The target is a bacterial phage tail assembly protein.

Target sequence: MKKNITLTINGDDIRFEVDNDDYNKFVNEMQPTSKVAPAQNFLMRTVVADDKDALKKLLELPGAGIDIVGNLVQEYTPALSITVGKSSVPPSE

Starting minibinder sequence: SNDSPKILEVYQKGDYRFYLIKNAKGQMILQAVGQSPEKRKAIPEAFELYEEKKKGLKPFPISGFLSFEDLSLEELKKVADEIYDILQQ

Structure prediction before any mutation:
């Protein structure tokens, strides 16, 4: 299922359509020493066509792709509260 | 193909949730998510400080993501604890 996310970057609204396949590809492309290309690939894959040129201009700024991806994924990955049910085993020895 | 990353554990600490992930290439990934807009905004600097401390260089981490070639799940949880400690400063 695609999730529509709008980021306001330097006063401009840039729209993205992100699904789980986009997230999975990004996580699979990541390497300890290579981060810029996965970030740019993710952004160019997910940006709405009408906003692509504005995004390309923002990406001319050093490090912008990395910063934008970080915010985009934060909005895509839901922040959920997780509680353990009453059937959990007590941590006693 | 169905080469999905595998979430091995969801590790909650305070206002932060850590996803401990093994990707399709076998790399261990740590993703941190803040529970509020304020907490989410703190994550980029914490990850930069963590990598700078460990590597001695000013890295360009992807905000909220770290990748490791050869780390056990237990070791990855210790990384999450270290980042959480930075986030509490």
């Amino acid at each position: 299922m695609k999730k529509n996310i709008t980021l306001t970057i330097n006063g401009d609204d840039i729209r993205f359509e992100v699904d789980n396949d986009d997230y999975n590809k990004f996580v699979n492309e990541m390497q300890p020493t290579s981060k810029v290309a996965p970030a740019q690939n993710f952004l160019m894959r997910t940006v709405v066509a009408d906003d692509k040129d504005a995004l390309k201009k923002l990406l001319e700024l050093p490090g912008a792709g990395i910063d934008i991806v970080g915010n985009l994924v934060q909005e895509y990955t839901p922040a959920l509260s997780i509680t353990v049910g009453k059937s959990s085993v007590p941590p006693s020895e | 193909s169905n080469d999905s990353p595998k979430i091995l554990e969801v590790y909650q600490k305070g206002d932060y949730r850590f996803y401990l992930i093994k990707n399709a290439k076998g790399q261990m990934i740590l993703q941190a998510v803040g529970q509020s807009p304020e907490k989410r905004k703190a994550i980029p600097e914490a990850f930069e400080l963590y990598e700078e401390k460990k590597k001695g260089l000013k890295p360009f981490p992807i905000s909220g993501f770290l990748s490791f070639e050869d780390l056990s799940l237990e070791e990855l949880k210790k990384v999450a604890d270290e980042i959480y400690d930075i986030l509490q400063q």

All structures and effects on binding described here were computed, not measured in an experiment.

## Variant 1: Pro5, Lys25 and Arg40

The first mutations to the binder were proline 5 to threonine, lysine 25 to glutamine and arginine 40 to leucine. Pro5 had rested against target Asn24, Val27 and Asn28, Lys25 had hydrogen-bonded to the target's Asn28 backbone, and Arg40 had leaned on target Gln74. The modelled interface deteriorated, and the starting sequence remained the working design. The variant could not be placed reliably on the target, perhaps because several supports changed at once.

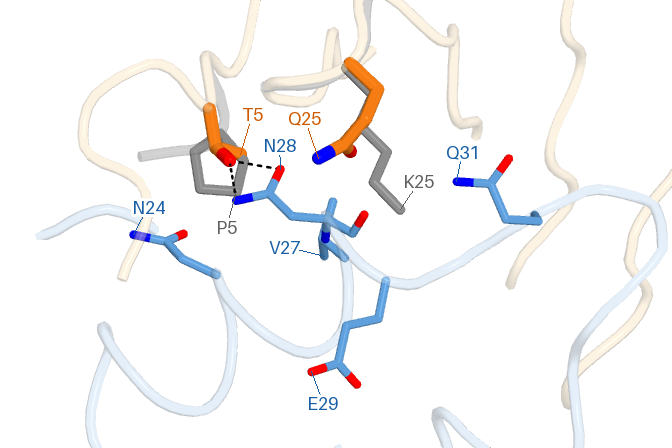
Proline 5 to threonine and lysine 25 to glutamine near target Asn24, Val27 and Asn28, with old side chains gray, new ones orange and target residues blue. In every panel, a dashed line is a polar contact in that particular model; the description keeps to bonds found in a majority of the models.

## Variant 2: Gln27, Arg40 and Ser67

This variant changed glutamine 27 to methionine, arginine 40 to lysine and serine 67 to valine. Gln27 had only grazed target Met30, Gln31 and Pro32, while Ser67 sat against them and Arg40 against target Gln74. The modelled interface improved, making this the working design.

Met27 settled on target Pro32, Val67 extended its reach to target Lys35, and Lys40 added a salt bridge with target Glu75. Nonpolar cover for the proline and a new charge pair could both have helped.

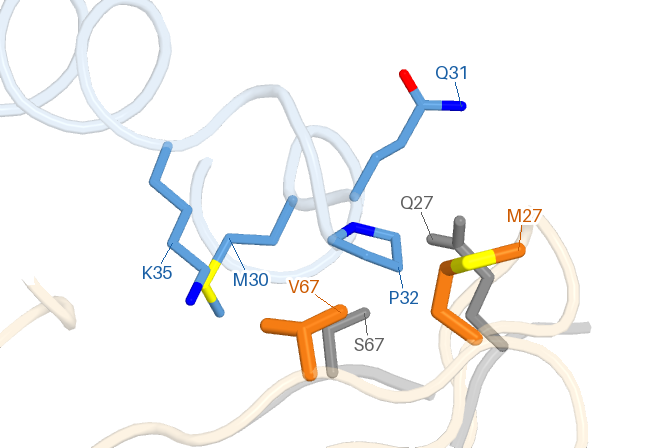
Serine 67 to valine and glutamine 27 to methionine beside target Met30, Gln31, Pro32 and Lys35.

## Variant 3: Asp3 and Ser63

Next came aspartate 3 to asparagine and serine 63 to alanine. Asp3 had made a backbone hydrogen bond to target Asn28, and Ser63 now only brushed target Ile66 and Gly70. The modelled interface held steady, and neither mutation was kept. Asn3 made the same bond, which needs no particular side chain, and Ala63 stayed just as peripheral.

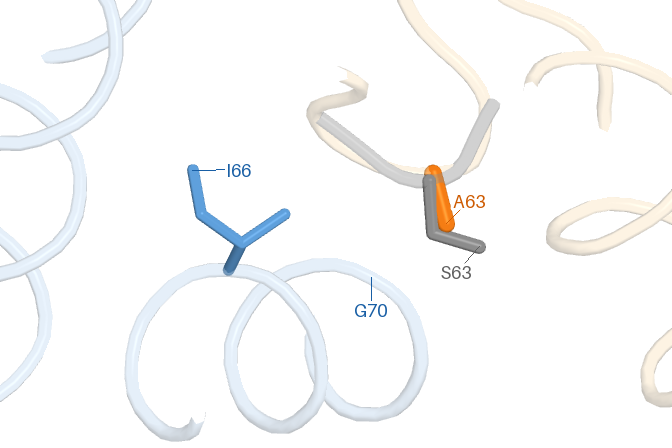
Serine 63 to alanine near target Ile66 and Gly70.

## Variant 4: Gln35 and Ser63

Glutamine 35 to serine was paired with serine 63 to alanine. Gln35 had no lasting contact with the target, and Ser63 lay at the fringe of target Ile66 and Gly70. With little change in the modelled interface, the working design stood. Ala63 met target Ile66 and Val69, but binder Val67 lost target Lys35, possibly cancelling the gain.

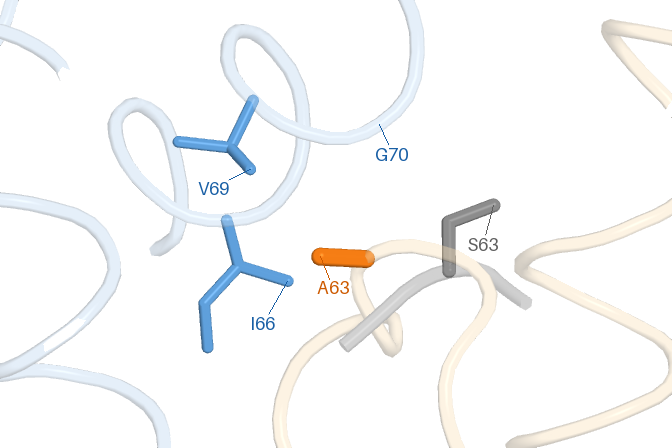
Serine 63 to alanine beside target Ile66, Val69 and Gly70.

## Variant 5: Val33

The sole mutation was valine 33 to threonine, at a strand position that had pressed against target Thr77. The modelled interface deteriorated, and valine stayed.

The binder shifted, leaving Thr33 only skimming target Gln74 and Thr77. Binder Tyr19 and Gln31 also lost their contacts with Thr77. Threonine has nearly the shape of valine, with a hydroxyl in place of a methyl, so this spot probably needs a nonpolar surface.

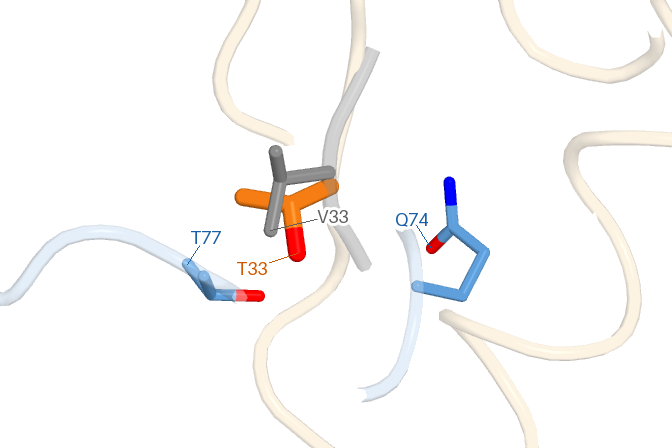
Valine 33 to threonine near target Gln74 and Thr77, with the old binder laid onto the new pose.

## Variant 6: Ser4 and Pro5

Here the mutations were serine 4 to glutamine and proline 5 to glutamate. Ser4 had lightly touched target Asn24 and Asn28, and Pro5 had lain against both and against target Val27. The pair made the modelled interface deteriorate and was dropped.

Glu5 hydrogen-bonded to target Asn24 but let go of Asn28, Gln4 found no stable partner, and binder Asp3 lost its backbone bond. Proline's rigid ring may have been holding this loop against the target helix.

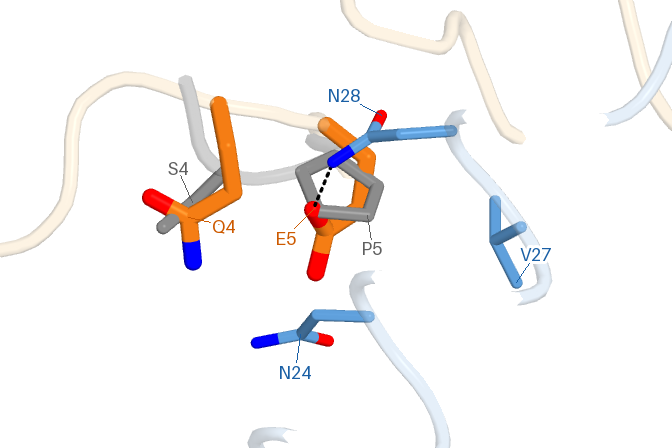
Proline 5 to glutamate and serine 4 to glutamine beside target Asn24, Val27 and Asn28.

## Variant 7: Gly64

Glycine 64 to asparagine put a side chain on a loop residue with no consistent target contact. The modelled interface was about the same, so glycine remained. Asn64 merely brushed target Gly70 and Gln74, and a backbone hydrogen bond to Gln74 passed from binder Ala32 to Lys40, apparently an even trade.

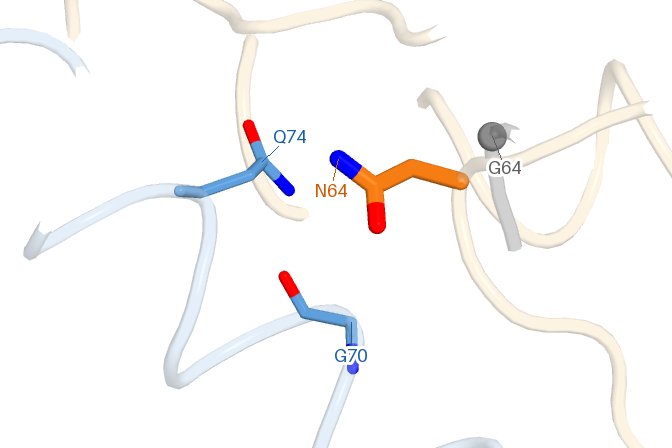
Glycine 64 to asparagine near target Gly70 and Gln74.

## Variant 8: Ser4, Pro61 and Ser63

This variant combined serine 4 to aspartate, proline 61 to valine and serine 63 to alanine. The old contacts were all faint: Ser4 with target Asn24 and Asn28, Pro61 with target Ile66, and Ser63 with target Ile66 and Gly70. The modelled interface improved, and all three entered the working design.

Asp4 hydrogen-bonded to target Asn24, Val61 made a backbone hydrogen bond to target Lys35, and Ala63 met target Val69. Since Ala63 had appeared in unchanged variants, the other mutations are likelier contributors, though neither was tested alone.

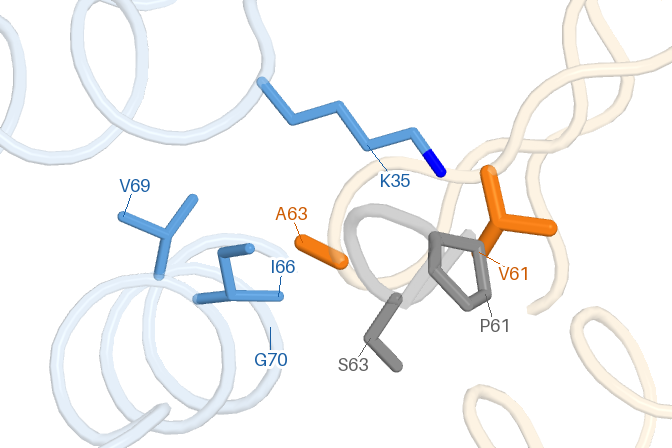
Serine 63 to alanine and proline 61 to valine among target Lys35, Ile66, Val69 and Gly70.

## Variant 9: Val10, Lys40 and Phe60

The mutations were valine 10 to serine, lysine 40 to glutamine and phenylalanine 60 to isoleucine. Val10 had touched target Ile82, Lys40 had contacted target Gln74 and Glu75, and Phe60 had covered target Met30, Gln31, Pro32 and Lys35. The modelled interface deteriorated, so none was retained.

Ser10 hydrogen-bonded to the target backbone at Leu80 and Ile82. However, neutral Gln40 could not keep the salt bridge, and the smaller Ile60 reached only target Pro32 and Lys35. These losses may have outweighed the new bonds.

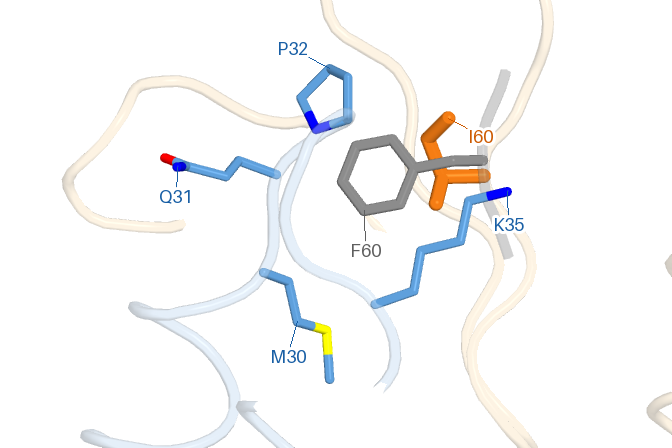
Phenylalanine 60 to isoleucine beside target Met30, Gln31, Pro32 and Lys35.

## Variant 10: Ile21, Ala24 and Ile29

Isoleucine 21 to lysine came with alanine 24 to valine and isoleucine 29 to methionine. Ile21 had grazed target Tyr23 and Val27, Ile29 had grazed target Val27 and Met30, and Ala24 had made a backbone hydrogen bond to target Asn28. The modelled interface deteriorated sharply, and the variant was discarded. No dependable binding arrangement emerged. A charge introduced beside nonpolar target residues is one possible cause.

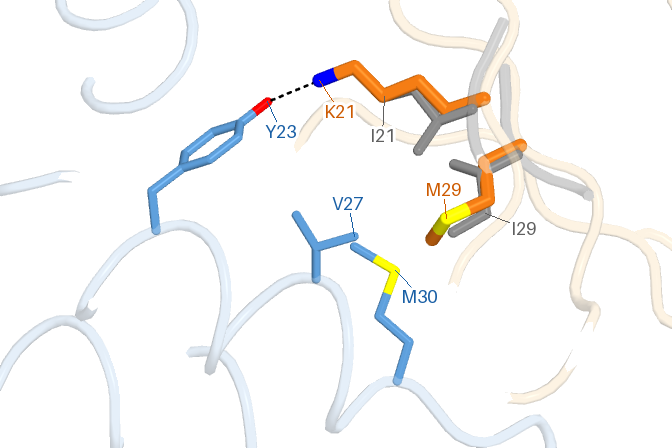
Isoleucine 29 to methionine and isoleucine 21 to lysine near target Tyr23, Val27 and Met30.

## Variant 11: Pro5 and Ile7

This variant carried proline 5 to glutamine and isoleucine 7 to leucine. Pro5 had lain against target Asn24, Val27 and Asn28, while Ile7 had no regular partner. The modelled interface deteriorated, leaving the working design as it was.

Leu7 reached target Val89, and Gln5 hydrogen-bonded to target Asn24 but lost Asn28. Binder Asp3 and Asp4 both lost their hydrogen bonds, again suggesting that proline organized the loop.

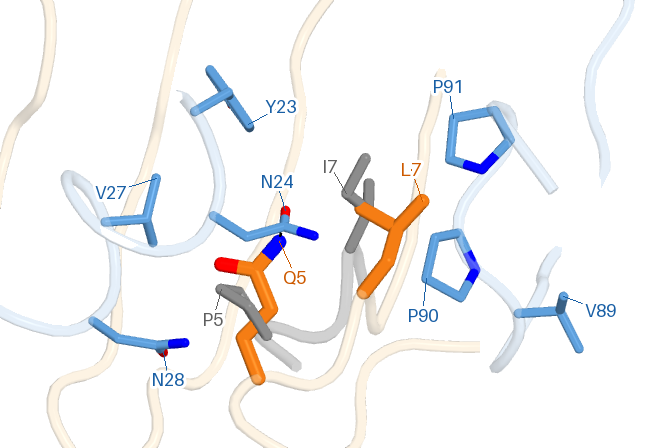
Proline 5 to glutamine and isoleucine 7 to leucine near target Asn24, Val27, Asn28 and Val89.

## Variant 12: Pro5, Ala32 and Val67

Proline 5 to glutamate was joined by alanine 32 to phenylalanine and valine 67 to leucine. Pro5 had its usual contacts with target Asn24, Val27 and Asn28, Ala32 had a backbone hydrogen bond to target Gln74, and Val67 now only skimmed target Met30. A large deterioration of the modelled interface followed, and nothing was carried forward.

Phe32 kept the backbone bond, Leu67 met target Met30 and Glu5 made a backbone bond to target Asn28, but binder Asp3 and Asp4 lost their bonds. These contacts do not explain the size of the decline.

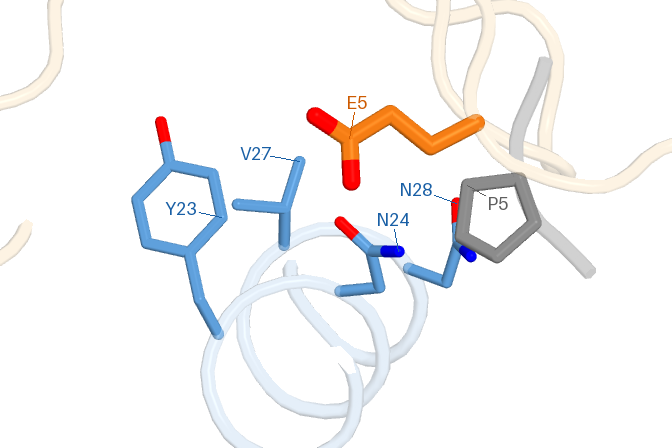
Proline 5 to glutamate beside target Tyr23, Asn24, Val27 and Asn28.

## Variant 13: Ile21

Isoleucine 21 to serine altered a strand residue in light contact with target Tyr23 and Val27. The modelled interface deteriorated, and isoleucine was retained. Ser21 made no lasting contact with the target. The isoleucine may fill space beside these nonpolar residues or support the binder's own sheet, and either role would also fit the result with lysine.

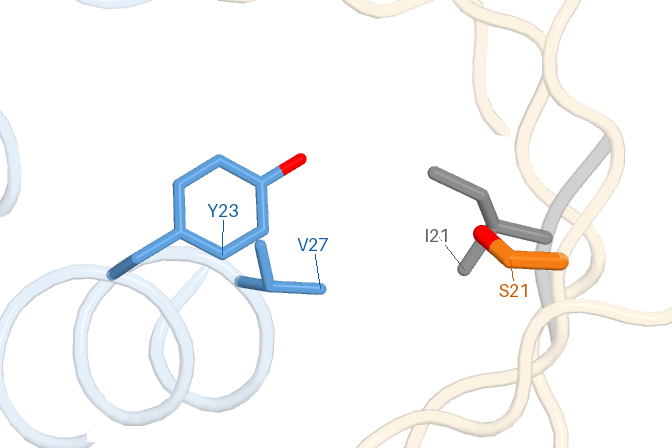
Isoleucine 21 to serine near target Tyr23 and Val27.

## Variant 14: Asp3 and Asp4

The mutations were aspartate 3 to tryptophan and aspartate 4 to glutamine. Asp3 had bonded through the backbone to target Asn28, and Asp4 had hydrogen-bonded to target Asn24. Together they made the modelled interface deteriorate, and both were set aside. Trp3 preserved the backbone bond, but Gln4 only grazed the two asparagines. The shorter aspartate may be better placed to accept a hydrogen bond from Asn24.

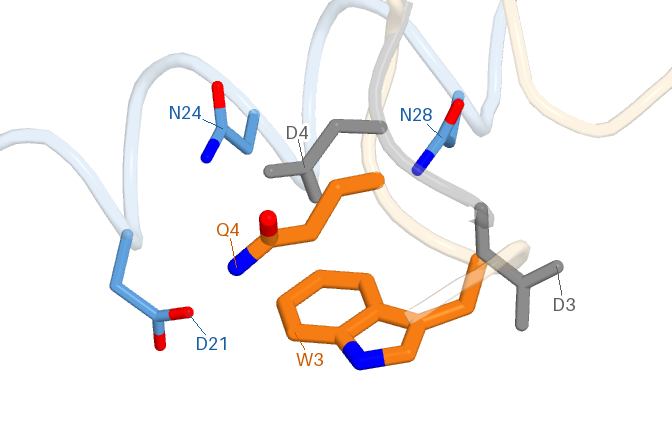
Aspartate 4 to glutamine and aspartate 3 to tryptophan near target Asp21, Asn24 and Asn28.

## Variant 15: Gly64

Glycine 64 to asparagine was tried in the current working design, where the glycine faintly touched target Gly70. The modelled interface improved, and the mutation was kept.

Asn64 now lay against target Gln74, and the backbone bond to that residue again passed from binder Ala32 to Lys40. The same mutation had made little difference before, so the nearby Val61 and Ala63 may have positioned the loop to use it.

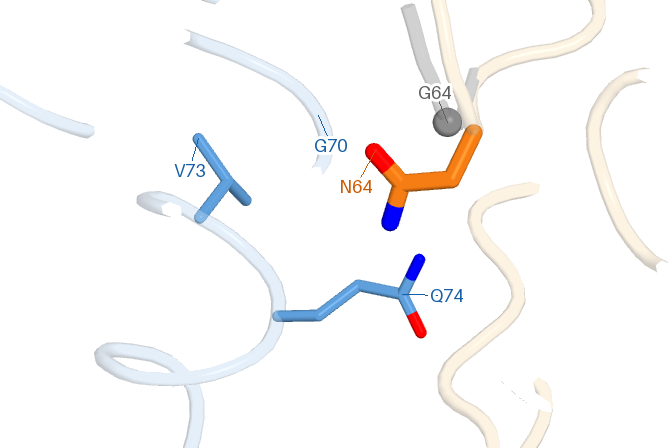
Glycine 64 to asparagine beside target Gly70, Val73 and Gln74.

## Variant 16: Lys39 and Leu57

Lysine 39 to histidine and leucine 57 to lysine changed residues with no sustained target contact. The modelled interface improved, and both joined the working design. Neither new residue engaged the target, although binder Lys25 regained a hydrogen bond to the target's Met30 backbone and Phe60 regained contact with Met30. Any effect was presumably indirect.

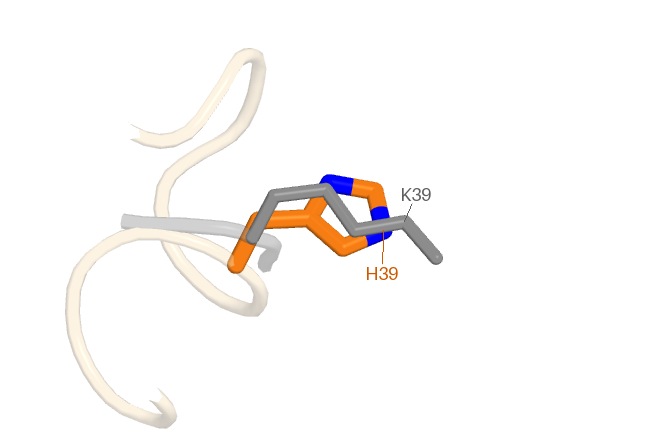
Lysine 39 to histidine, with no target residue close enough to be drawn.

## What the predictions favor

The best design overall was variant 16, which accumulated the mutations of variants 2, 8 and 15 along with its own. Its interface was confidently predicted and far better than the starting one.

Final sequence: SNDDPKILEVYQKGDYRFYLIKNAKGMMILQAVGQSPEHKKAIPEAFELYEEKKKGKKPFVIANFLVFEDLSLEELKKVADEIYDILQQ

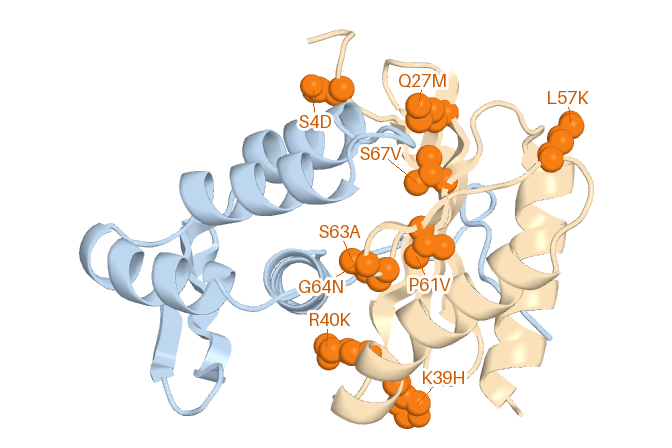
The final complex, with the target pale blue, the binder pale orange and side chains that differ from the start as orange spheres.

The predictions favor a binder with large nonpolar side chains over target Phe26, Met30 and Pro32, supplied here by Phe60, Ile62 and Phe65. They also favor nonpolar residues at binder positions 21 and 33, where single polar mutations each lowered predicted binding. Val33 and Tyr19 flanked target Thr77, while binder Gln31 hydrogen-bonded to it and to target Tyr23.

Along the target helix bearing Asn24 and Asn28, the favored binder had a short acidic residue at position 4, a rigid proline at 5, and hydrogen bonds from residues 23 to 25. At target Gln74 and Glu75, it had a polar Asn64 and a positively charged Lys40.

The changes to avoid, on these predictions, are polar substitutions at 21 or 33 and, less certainly because they always came with other mutations, replacing Pro5, putting glutamine at 4, removing the charge at 40 or shrinking Phe60.